# Nanobody mutations against a WYL domain-containing protein from Desmospora

A tryptophan, with its broad aromatic ring, sits in a strand at the modelled binding site of the target, a WYL domain-containing protein from Desmospora. The sequence shown may be one domain of that protein.

Target: MIDETLRQAIRQEVPVQMIYLDQKGCITQRWVRVQSISRADILVYCLHKRAYRRFKRERVLAAALEDWSFSRCGMTGSTGMIGVD

Starting nanobody: QVQLVESGGGLVQAGGSLRLACIASGRTASRRSVAWFRQAPGKEREFVAAIFRVLGSTYYGESVKGRFTISRDNAKNTVYLQMNRLKPEDTAVYFCAADGGGYLNIRNPSDYDFWGQGTQVTVSS

All structures and effects on binding are computational judgments from predicted complexes, and none is measured. Numbering is sequential along each chain and follows no antibody scheme. Mutations are always in the binder.

In the starting design, CDR3 runs along the target strand from I27 to W31, CDR2 covers a hydrophobic patch around target I19, and CDR1 arginines reach acidic target residues.

## 1. R27G/S33D

Of the starting design and R27G/S33D, the better predicted binder is the starting design. In CDR1, G27 removes a positive charge near target R72, but D33 loses the serine's hydrogen bond to target Q29. Several CDR2 contacts also disappear, and these losses may outweigh any relief of repulsion.

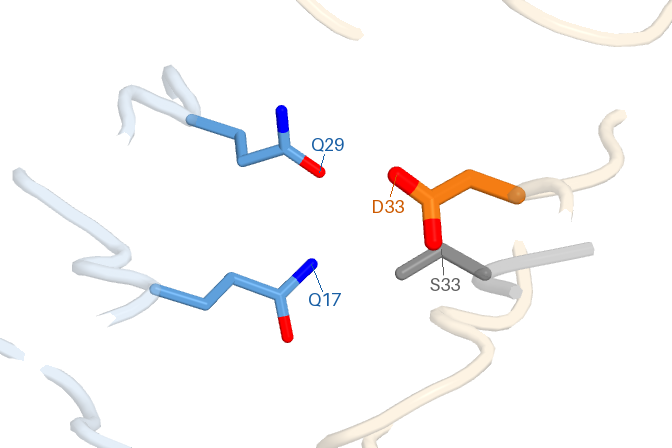
S33D beside target Q17 and Q29, with the old side chain gray, the new one orange and target residues blue. Throughout, dashed lines are the polar contacts of just the one model drawn; the text counts only contacts that most of the models share.

## 2. R31G/D99S

R31G/D99S leaves predicted affinity about level, and the starting design is kept. CDR1 gives up its salt bridges to target E66 and D67, and CDR3 position 99 its hydrogen bond to target Q29. The pose shifts and binder R53 packs against target F70, which may compensate.

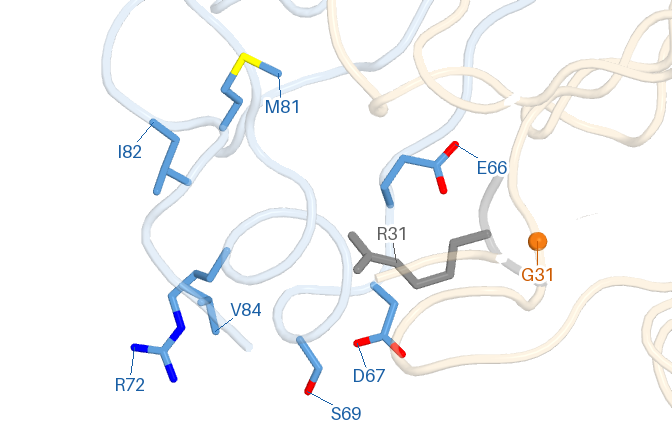
R31G with target residues including E66, D67 and R72.

## 3. N105D/I106S

N105D/I106S is a predicted setback. In CDR3, N105 only grazes the target strand, whereas D105 packs on target C26. S106 keeps the backbone pairing with target I27 and adds a hydrogen bond, but the pose shifts. A small polar side chain may cover I27 less well than isoleucine.

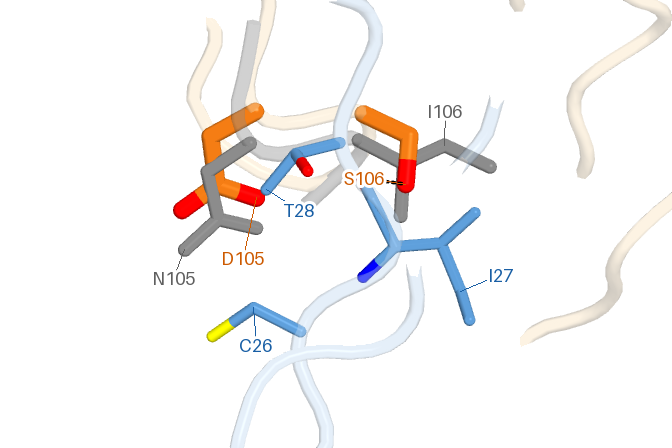
N105D/I106S beside target C26, I27 and T28.

## 4. Y103L/N105F

The best design so far is predicted to bind better than Y103L/N105F. Binder Y103 spans target T28, R30 and H48, while leucine reaches only R30. F105 packs on target C26 and T28 in a shifted pose, apparently without replacing what the tyrosine provides.

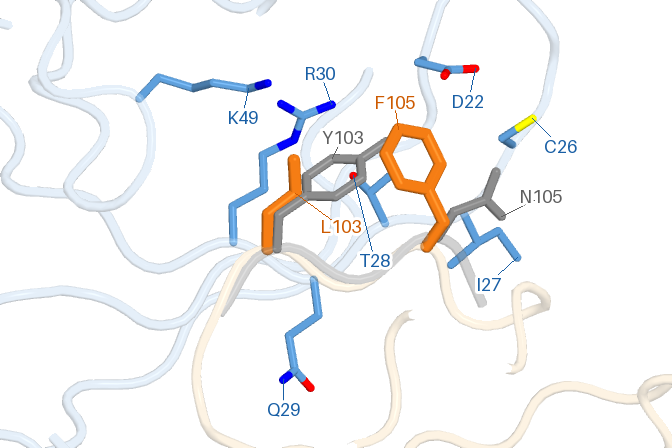
Y103L/N105F with target residues including C26, T28 and R30.

## 5. R53Q/G102L

R53Q/G102L brings a gain in predicted affinity and becomes the best design so far. CDR2 loses a salt bridge to target E66, with Q53 only brushing target Q17. In CDR3, the glycine's backbone hydrogen bond to target Q29 gives way to backbone pairing between L102 and target W31. The leucine also packs on target W31, L47 and H48. Covering this largely hydrophobic surface is a plausible source of the gain, although neither mutation is tested alone.

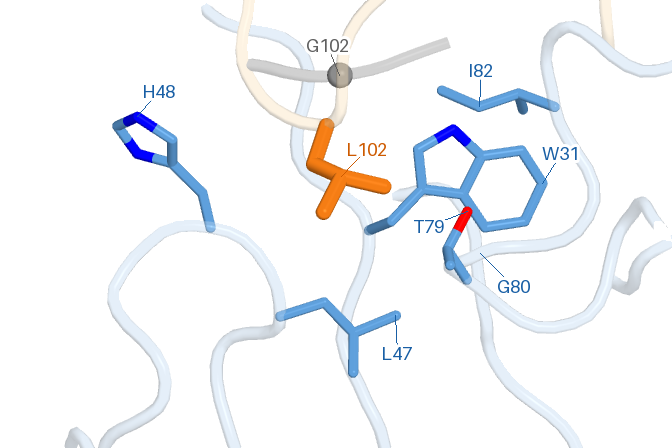
G102L with target residues including W31, L47 and H48.

## 6. R31L/L104G

R31L/L104G is a large predicted setback. In the best design so far, binder R31 forms a salt bridge with target E66 and packs on F70, while binder L104 pairs with the backbone of target Q29 and packs against it. The variant cannot be placed reliably on the target. Since the earlier R31G variant holds level, suspicion falls on L104G, which removes packing and may loosen CDR3.

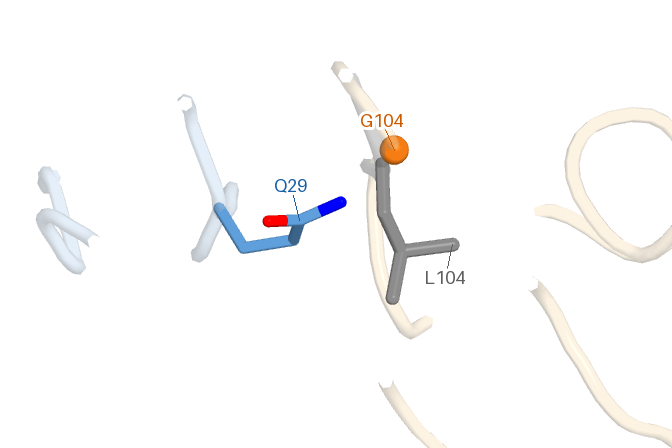
L104G beside target Q29.

## 7. Y103V/I106L

Between Y103V/I106L and the best design so far, the latter is by far the better predicted binder. Valine is too short to reproduce the tyrosine's reach across target T28, R30 and H48, and leucine changes the branching of the residue paired with target I27. No dependable pose emerges, so the new contacts are unknown.

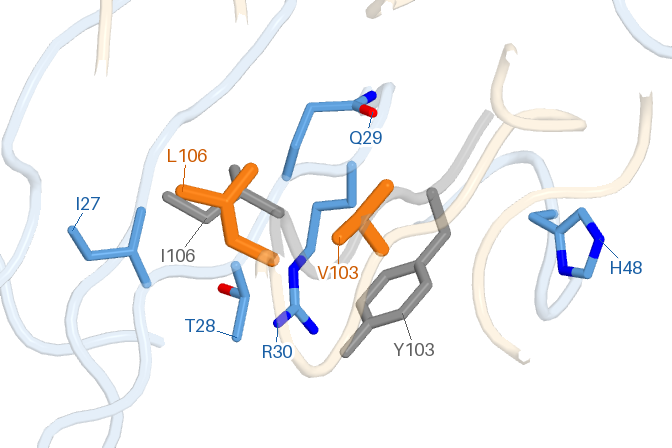
Y103V/I106L beside the target stretch I27 to R30 and H48.

## 8. Y103R/N105R

Y103R/N105R causes a large loss of predicted affinity. R103 still packs on target H48 but brings a positive charge close to target R30, and R105 rests on target T28. Repulsion and the missing aromatic ring probably both contribute.

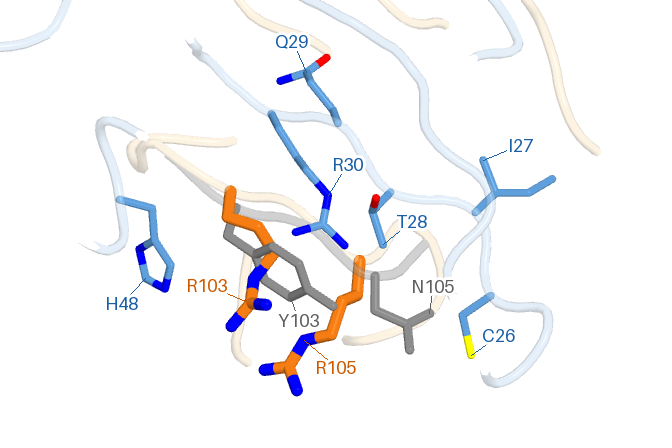
Y103R/N105R with target residues including T28, R30 and H48.

## 9. N105H

N105H is a predicted setback. Histidine packs on target C26, which asparagine only skims, so the contacts do not explain the loss. Asparagine may suit the local shape of CDR3 better.

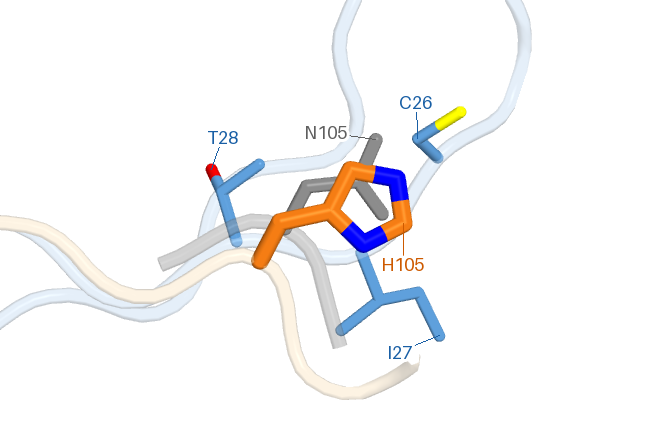
N105H beside target C26, I27 and T28.

## 10. S33D/Y103W

The predictions strongly favor the best design so far over S33D/Y103W. W103 retains the tyrosine's packing partners, but D33 again loses the hydrogen bond to target Q29, and binder L104 stops packing there. Disruption around Q29 is a likely cause, though the larger ring may share responsibility.

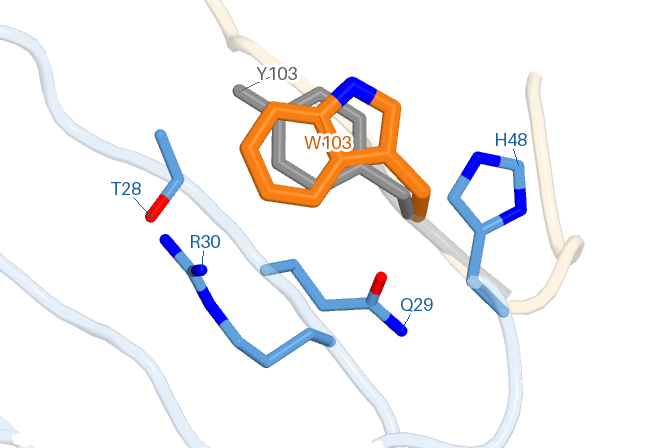
Y103W beside target T28, Q29, R30 and H48.

## 11. G101E

G101E lowers predicted affinity. This CDR3 glycine lightly touches target W31 and I82, and glutamate makes only glancing contact with target Q29. The new side chain finds no firm partner and may restrict the loop.

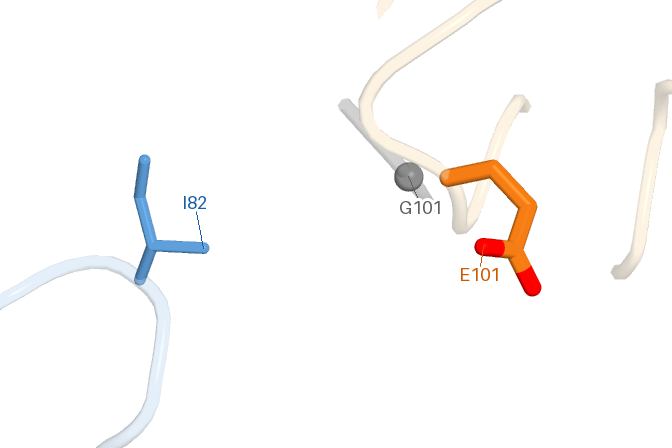
G101E near target I82.

## 12. G101W

G101W is a predicted setback. Tryptophan packs on target M81, in place of the glycine's faint contacts. That two such different side chains both fare worse suggests the loop needs glycine's small size or backbone freedom.

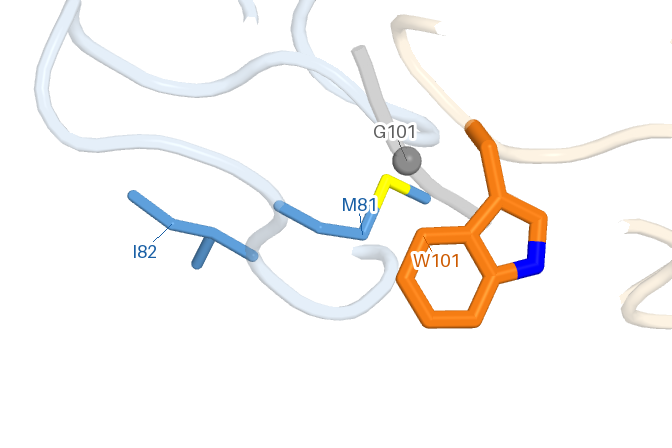
G101W beside target M81 and I82.

## 13. T28L/S33R

Compared with T28L/S33R, the best design so far is a much better predicted binder. Binder position 28 moves its packing from target G83 to V84. R33 lies against target Q29 without the serine's hydrogen bond, while binder F52 loses its packing on target I27 and binder L104 its packing on Q29. The long arginine may crowd this area.

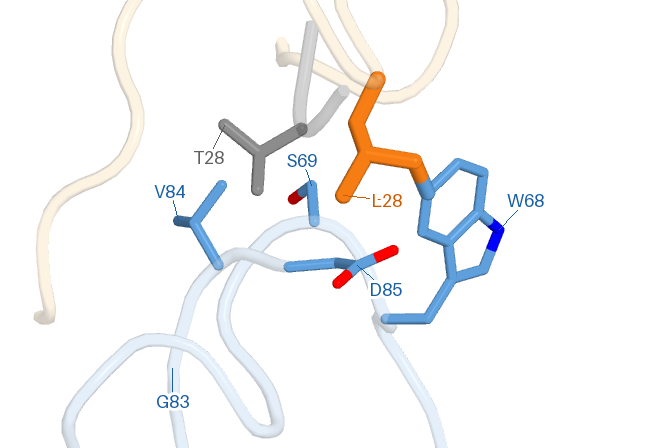
T28L with target residues including G83, V84 and D85.

## 14. G26T/L102V

G26T/L102V reduces predicted affinity. Binder position 26 makes no lasting target contact before or after. V102 keeps the backbone pairing with target W31 and the packing on W31, L47 and H48, so the contacts offer no clear explanation. Valine may fill the space less well, or threonine may strain CDR1.

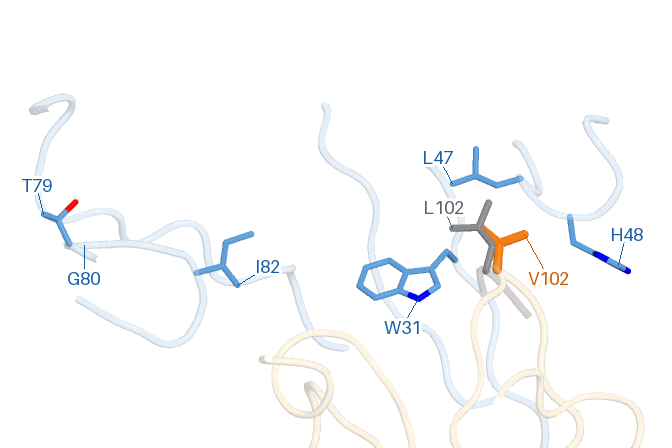
L102V with target residues including W31, L47 and H48.

## 15. R32V/N105D

R32V/N105D is a predicted setback. V32 loses the arginine's hydrogen bond to the backbone of target G83, and D105 packs on target C26. As the pose shifts, CDR2 gains contacts with target Q17, I19 and W31, but binder L104 no longer packs on target Q29. Either mutation could be responsible.

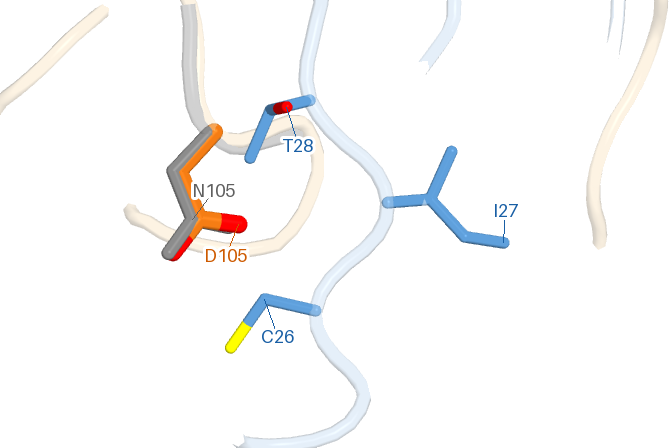
N105D beside target C26, I27 and T28.

## 16. S33T

Of S33T and the best design so far, the better predicted binder is the variant, which is carried forward. Threonine preserves the hydrogen bond to target Q29 that aspartate and arginine lose. No new contact accounts for the gain, but the added methyl group may steady the hydroxyl or improve the local fit.

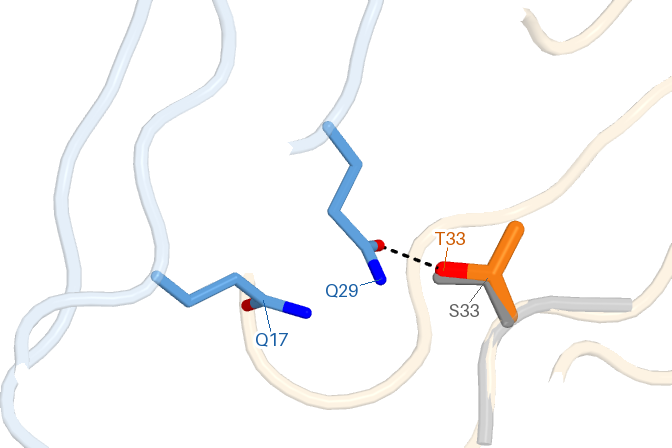
S33T beside target Q17 and Q29.

## What the target wants from a binder

The best design overall carries S33T/R53Q/G102L. It is predicted to bind far better than the starting design, with moderate confidence in the modelled interface.

Final nanobody: QVQLVESGGGLVQAGGSLRLACIASGRTASRRTVAWFRQAPGKEREFVAAIFQVLGSTYYGESVKGRFTISRDNAKNTVYLQMNRLKPEDTAVYFCAADGGLYLNIRNPSDYDFWGQGTQVTVSS

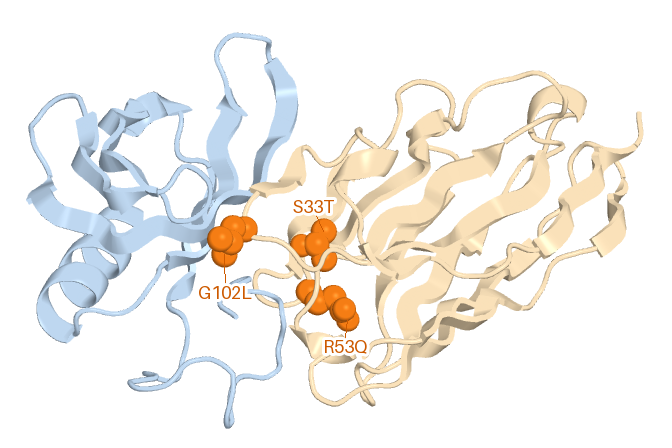
The final complex, with the target pale blue, the binder pale orange and side chains that differ from the start as orange spheres.

The predictions favor a CDR3 that pairs with the target strand, with binder L102, L104 and I106 bonding backbone to backbone with target W31, Q29 and I27. Hydrophobic side chains accompany this pairing, and L102 covers target W31, L47, H48 and I82. Binder Y103 lays an aromatic ring across target T28, R30 and H48. In CDR2, F52, L55 and Y59 together cover target I19, I27 and A62 to A64, although these positions are never varied.

Target Q29 forms hydrogen bonds with binder T33 and D99, and the predictions prefer a small hydroxyl side chain at position 33, especially threonine. Salt bridges to target E66 and D67 appear dispensable.

The predictions also favor keeping binder G101 and N105, where replacements fare worse even when they add packing. They argue against charged residues at binder position 33, positive charge near target R30, and smaller side chains at binder positions 102 to 104 and 106, though this evidence comes from paired mutations.